Q: A tyrosine sits at the end of a short helical stretch in this target, the high affinity nerve growth factor receptor from Araneoidea spiders, or possibly one domain of it. The binder is a nanobody.

Target sequence: MLPIRWMAPESITYGKFSLESDVWAYGVVLWEIFTLGKQPYYGHSNDEVVKLILQGILLSPPENSPPFICALMAGCWKTEVKDRFTFPEVYDMISPHIPDSRLVATPSQEDSDLRMDNENYLLPTGVTVLT

Starting nanobody: QVQLVESGGGLAQAGGSLRLSCAASGRTSSIEVVAWFRQPPGKEREFVAAGSWDGGDTYYADSVKGRFTISRDNAKNTVYLQMNSLKPEDTAVYYCAASRYRSYAFPELYDYWGQGTQVTVSS

With each chain numbered sequentially, not by an antibody scheme, how do they meet?

A: All structures and binding effects here are calculated, and only experiments could confirm them. That tyrosine, target Tyr14, touches binder Tyr59 in CDR2 and Tyr104 in CDR3. The CDR3 loop supplies the other contacts, including a salt bridge from Arg100 to target Asp47. Each candidate is made from, and compared with, the best design so far, called the parent.

Q: What does Tyr101Phe + Leu109Trp do to the binder?

A: It is predicted to diminish binding sharply. In the parent, Tyr101 hydrogen-bonds to target Asp47 and lies against Val50 and Lys51, while Leu109 touches target Leu2. The candidate cannot be placed reliably, so the effects of the missing hydroxyl and the added bulk are unresolved.

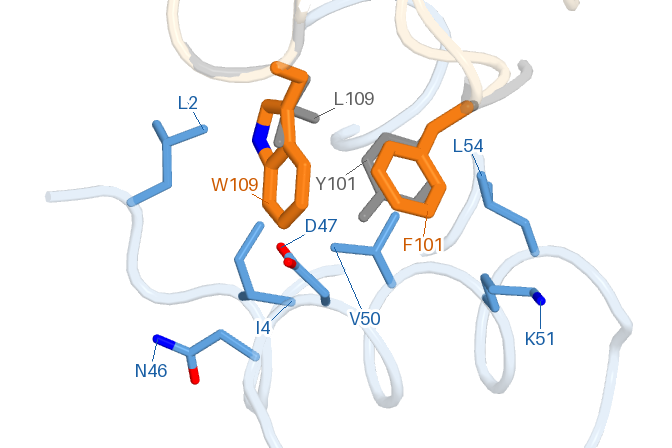
Tyr101Phe + Leu109Trp on the parent's pose, with old side chains gray, new ones orange and target residues, including Leu2 and Asp47, blue. Here and below, any dashes link polar atoms that lie close in one sampled model; the description keeps to bonds found in a majority of the models.

Q: And Arg102Leu + Leu109Asn?

A: The calculation strongly disfavors it. Binder Arg102 normally bonds through its backbone to target Thr13. No dependable pose emerges, though polar asparagine is plausibly a poor partner for target Leu2.

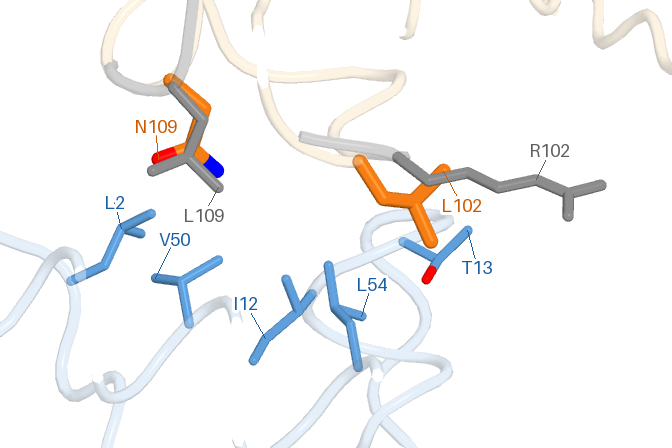
Arg102Leu + Leu109Asn on the parent's pose, near target Leu2 and Thr13.

Q: How does Tyr59Asn + Ser103Gly fare?

A: It underperforms badly in silico, with an uncertain pose. The substitutions remove the ring beside target Tyr14 and the hydroxyl that bonds to the backbone of target Ile12. Either loss could matter, and glycine may also loosen CDR3.

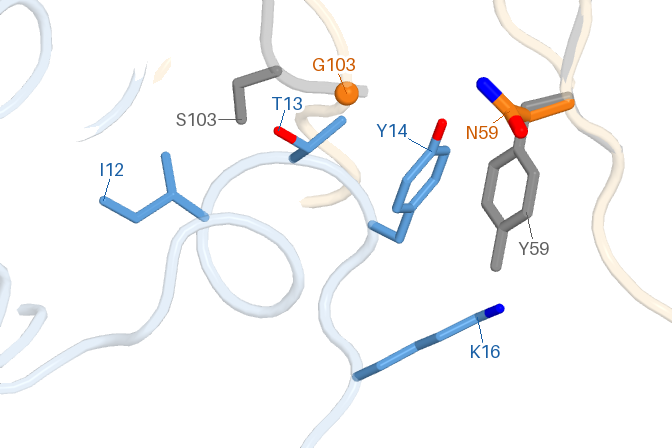
Tyr59Asn + Ser103Gly on the parent's pose, near target Ile12 and Tyr14.

Q: What about Tyr101Asn + Ser103Phe?

A: The predicted effect is strongly negative. Phenylalanine may be too large for serine's place against target Ile12, and asparagine offers the target helix around Val50 less surface. Without a trustworthy pose, both explanations are conjecture.

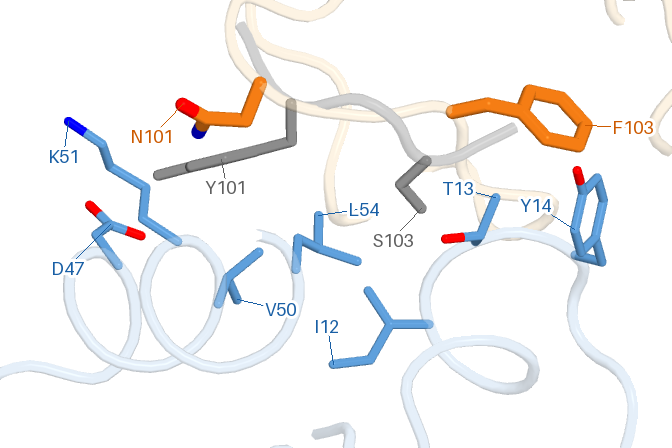
Tyr101Asn + Ser103Phe on the parent's pose, near target Ile12, Asp47 and Val50.

Q: And Ser103Asn + Phe106Asn?

A: This pair is heavily disfavored, and its position on the target is unclear. The parent's Phe106 fills a largely nonpolar patch of target Leu2, Met7, Ile12, Gly15 and Phe17. A small amide probably suits that poorly, although the change at binder 103 could contribute too.

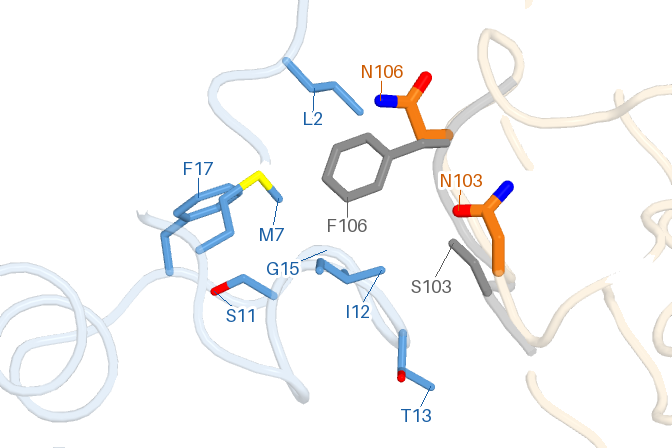
Ser103Asn + Phe106Asn on the parent's pose, near target Met7, Ile12 and Phe17.

Q: What happens with Tyr59Leu + Leu109Tyr?

A: Predicted binding falls steeply. A branched chain replaces the ring beside target Tyr14, and a larger ring replaces the leucine beside target Leu2. Shape may matter at either site, but there is no reliable pose to inspect.

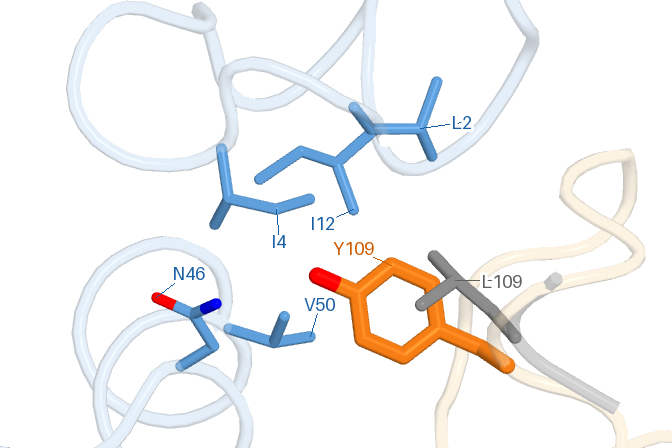
Leu109Tyr on the parent's pose, near target Leu2 and Ile4.

Q: How about Val33Ala + Tyr101Phe?

A: It outperforms the parent in silico and takes its place. Phe101 loses the hydrogen bond to target Asp47 but still rests against Asp47, Val50 and Lys51, so the hydroxyl seems dispensable. Binder position 33, in CDR1, has no stable target contact before or after. Elsewhere, binder Asp57 gains a hydrogen bond to target Tyr14. That may help, but neither substitution can be credited alone.

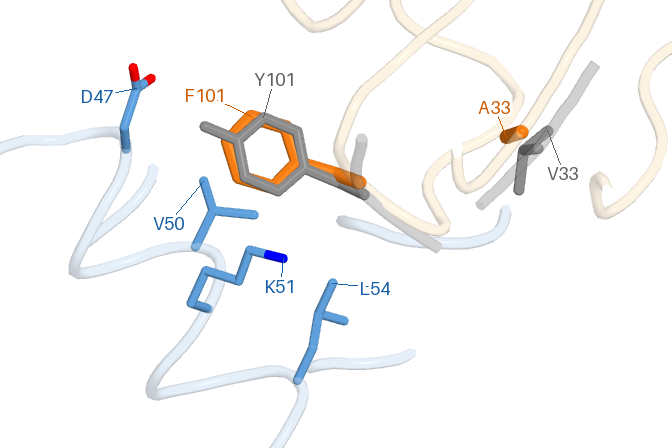
Val33Ala + Tyr101Phe, with target Asp47, Val50 and Lys51.

Q: What does Ser103Thr + Ala105Val do?

A: It is predicted to boost binding greatly, and becomes the parent. Thr103 keeps serine's packing and hydrogen bond with target Ile12. Val105 settles against target Tyr14, which alanine only grazed. Both new side chains are beta-branched, so they may steady the loop while adding nonpolar surface. The gain comes even though binder Tyr59 loses a hydrogen bond to target Tyr14's backbone and binder Asp111 nears the like-charged target Asp47.

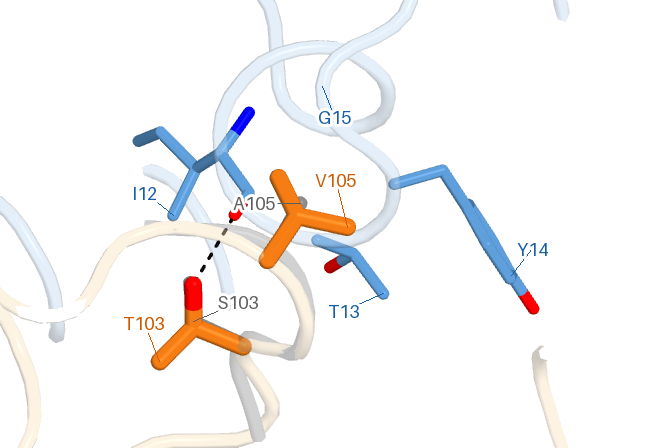
Ser103Thr + Ala105Val, with target Ile12, Thr13 and Tyr14.

Q: And Tyr104Asp + Glu108Ile?

A: The calculation disfavors it by a wide margin and finds no convincing pose. In the parent, Tyr104 pairs backbone to backbone with target Thr13 and covers Thr13 and Tyr14, while Glu108 touches target Leu2. Trading the ring for a short, charged group could cost that cover, though its effect is not isolated.

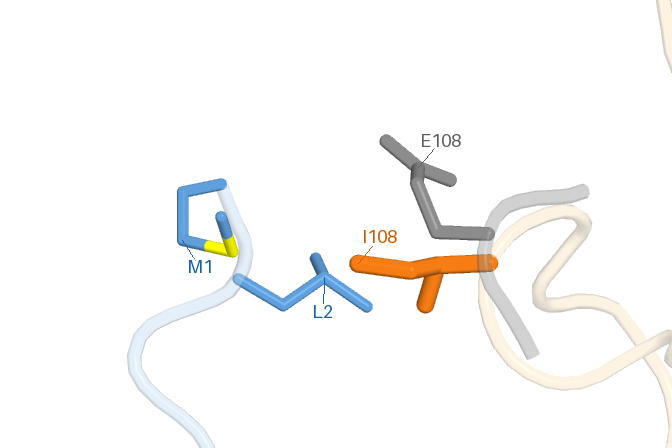
Glu108Ile on the parent's pose, near target Met1 and Leu2.

Q: What about Asp57Pro alone?

A: Its predicted effect is large and negative. This CDR2 position loses its hydrogen bond to target Tyr14, and proline makes no lasting contact instead. Binder Thr103 also stops packing against target Ile12, suggesting that the aspartate helps seat the wider interface.

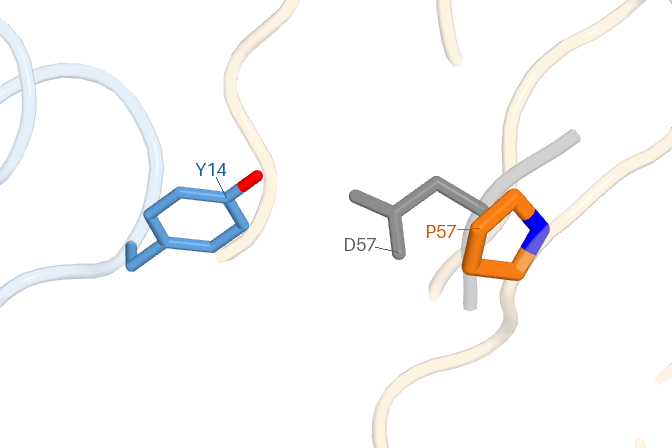
Asp57Pro, with target Tyr14.

Q: How does Glu108Met + Leu109Glu compare?

A: It falls far below the parent in silico. Both original residues touch target Leu2, and Leu109 now also reaches target Ile4. A carboxylate there would probably be costly, but the candidate's placement is too uncertain to show it.

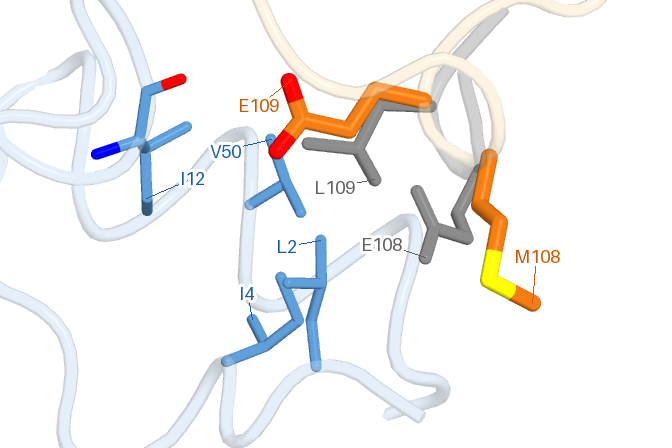
Glu108Met + Leu109Glu on the parent's pose, near target Leu2 and Ile4.

Q: And Phe101Tyr + Arg102Leu?

A: It is predicted to diminish binding. Tyr101 touches the same target residues as phenylalanine without regaining its hydrogen bond, and Leu102 keeps the backbone bond to target Thr13. Binder Asp111 even leaves the vicinity of target Asp47, so the contacts do not explain the decline.

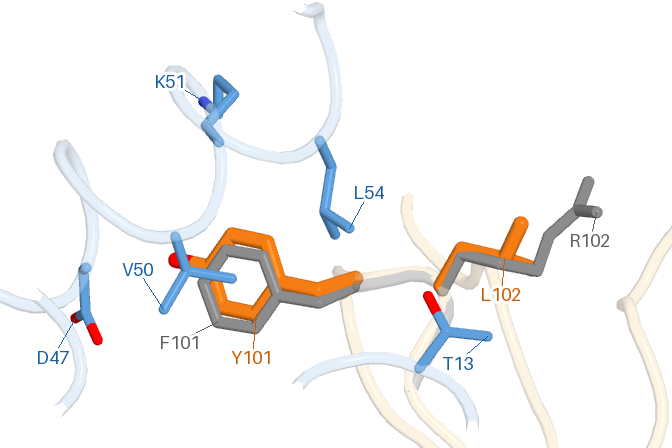
Phe101Tyr + Arg102Leu, with target Thr13, Asp47 and Val50.

Q: What comes of Arg102Phe + Thr103Leu?

A: It underperforms severely in silico. Phe102 meets target Leu54 and Leu103 meets target Tyr14, and both positions lose their hydrogen bonds. The loop appears to slip: binder Val105 now pairs with target Thr13's backbone, and binder Tyr104 reaches target Ile12 and Val50. The binder also loses Asp57's hydrogen bond, Arg100's salt bridge and Phe101's contact with target Asp47.

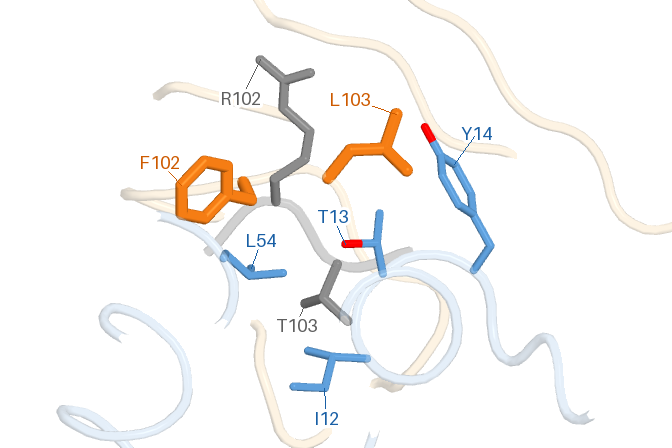
Arg102Phe + Thr103Leu, with target Ile12, Tyr14 and Leu54.

Q: What about Asp57Leu?

A: The calculation strongly disfavors it. As with proline, the bond to target Tyr14 disappears, along with binder Thr103's packing against target Ile12. That points to the missing polar group more than to proline's unusual backbone.

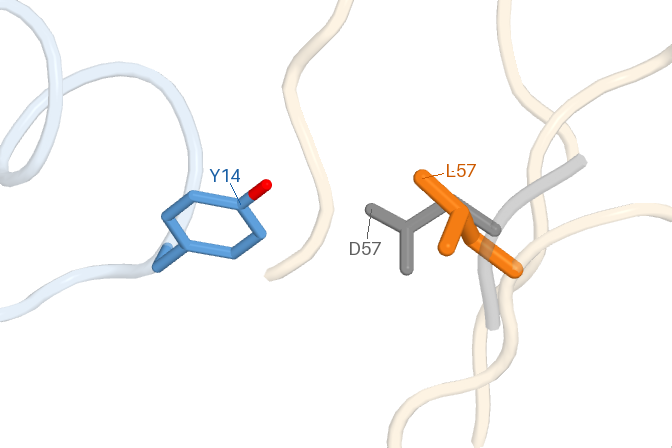
Asp57Leu, with target Tyr14.

Q: And Asp57Arg + Tyr59Ser?

A: Predicted binding is greatly diminished. Arg57 leans on target Tyr14 without hydrogen-bonding, and Ser59 loses the contact that its predecessor's ring made. Arginine's packing apparently cannot replace what the original pair provides.

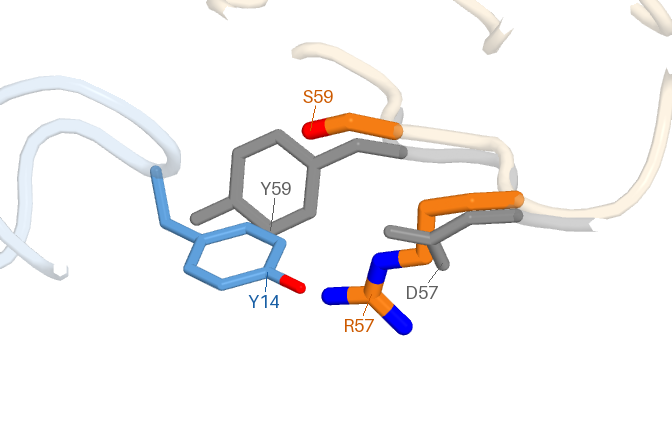
Asp57Arg + Tyr59Ser, with target Tyr14.

Q: How does Phe101Asn + Phe106Trp do?

A: It comes out about level in silico, so the parent stays. Asn101 retains only target Val50 as a contact. Trp106 covers the same patch as phenylalanine and adds hydrogen bonds to the backbone of target Ser11 and Ile12. A gain there may offset a loss at binder 101, or both substitutions may be nearly neutral.

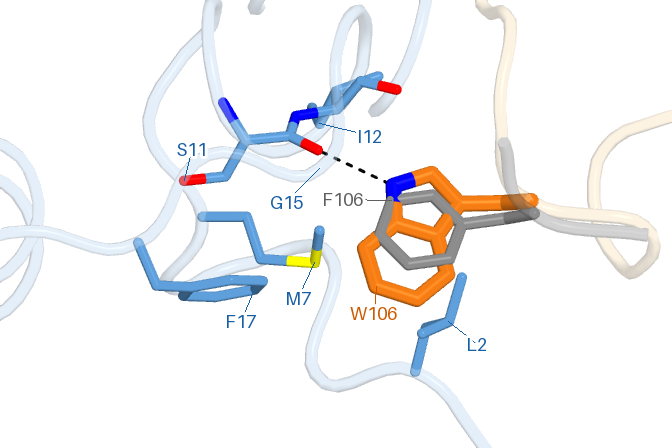
Phe106Trp, with target Met7, Ser11, Ile12 and Phe17.

Q: What does Tyr110Met do?

A: The predicted effect is positive, and this candidate becomes the parent. Neither side chain at this CDR3 position contacts the target consistently. Neighboring binder Asp111 is no longer close to target Asp47, so eased repulsion is one possible, indirect explanation.

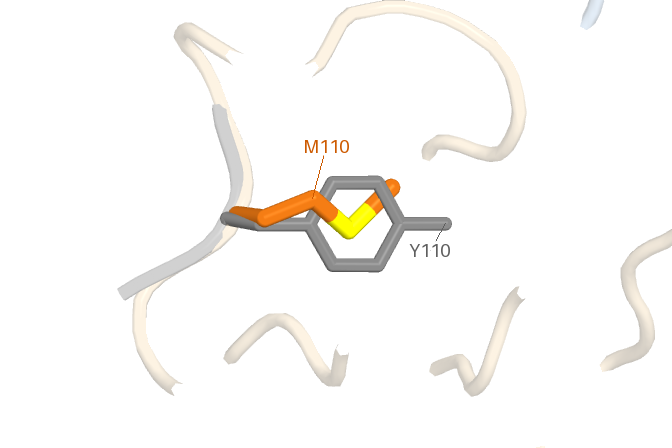
Tyr110Met, with no target residue close enough to draw.

Q: And Phe101Asn + Tyr104His?

A: It is heavily disfavored by the calculation. Asn101 again touches only target Val50. His104 keeps its backbone bond and packing with target Thr13 but loses Tyr14. Binder Thr103 stops packing against target Ile12, and binder Asp111 returns toward target Asp47. Shrinking both aromatic residues may remove too much contact surface.

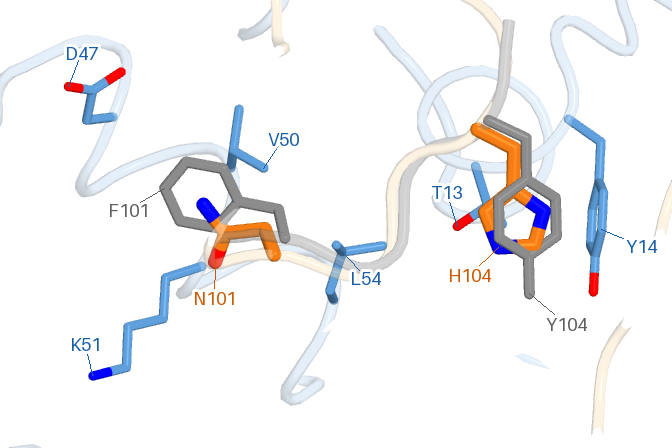
Phe101Asn + Tyr104His, with target Thr13, Tyr14 and Val50.

Q: Which design comes out best overall?

A: The one carrying Val33Ala + Tyr101Phe + Ser103Thr + Ala105Val + Tyr110Met. It far outperforms the start in silico, and its interface is predicted with confidence.

Final sequence: QVQLVESGGGLAQAGGSLRLSCAASGRTSSIEAVAWFRQPPGKEREFVAAGSWDGGDTYYADSVKGRFTISRDNAKNTVYLQMNSLKPEDTAVYYCAASRFRTYVFPELMDYWGQGTQVTVSS

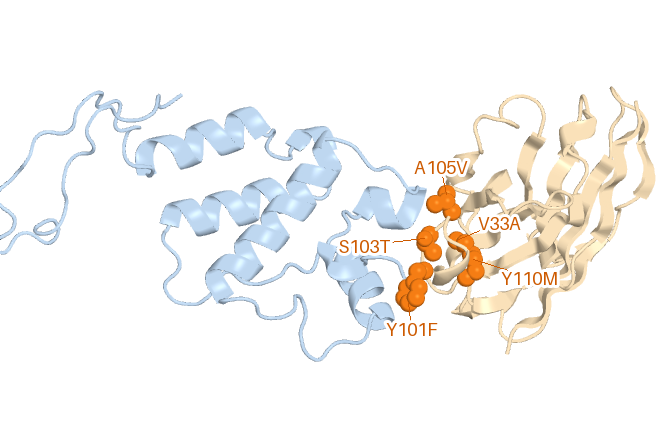
The whole final complex, with the target pale blue, the binder pale orange and side chains that differ from the start as orange spheres.

Q: What does this target want from a binder?

A: The predictions favor surrounding target Tyr14 with a hydrogen-bonding aspartate at binder 57, tyrosines at 59 and 104, and valine at 105. The evidence is clearest for Asp57, which is replaced on its own. They also favor a CDR3 whose backbone bonds to target Thr13 at binder 102 and 104, with a small hydroxyl-bearing residue, threonine in the best design, at 103 against target Ile12.

On either side, the favored design puts an aromatic ring at binder 106 into the nonpolar patch, Glu108 beside target Leu2, and Leu109 against target Leu2 and Ile4. Its Phe101 lies along the target helix at Val50, and its Arg100 pairs with target Asp47. Positions without direct contact can matter too, as binder Met110 shows.

The calculation disfavors removing Asp57 and, on the weaker evidence of paired substitutions, bulky residues at binder 103, smaller ones at 59 or 104, and polar or aromatic replacements for Leu109.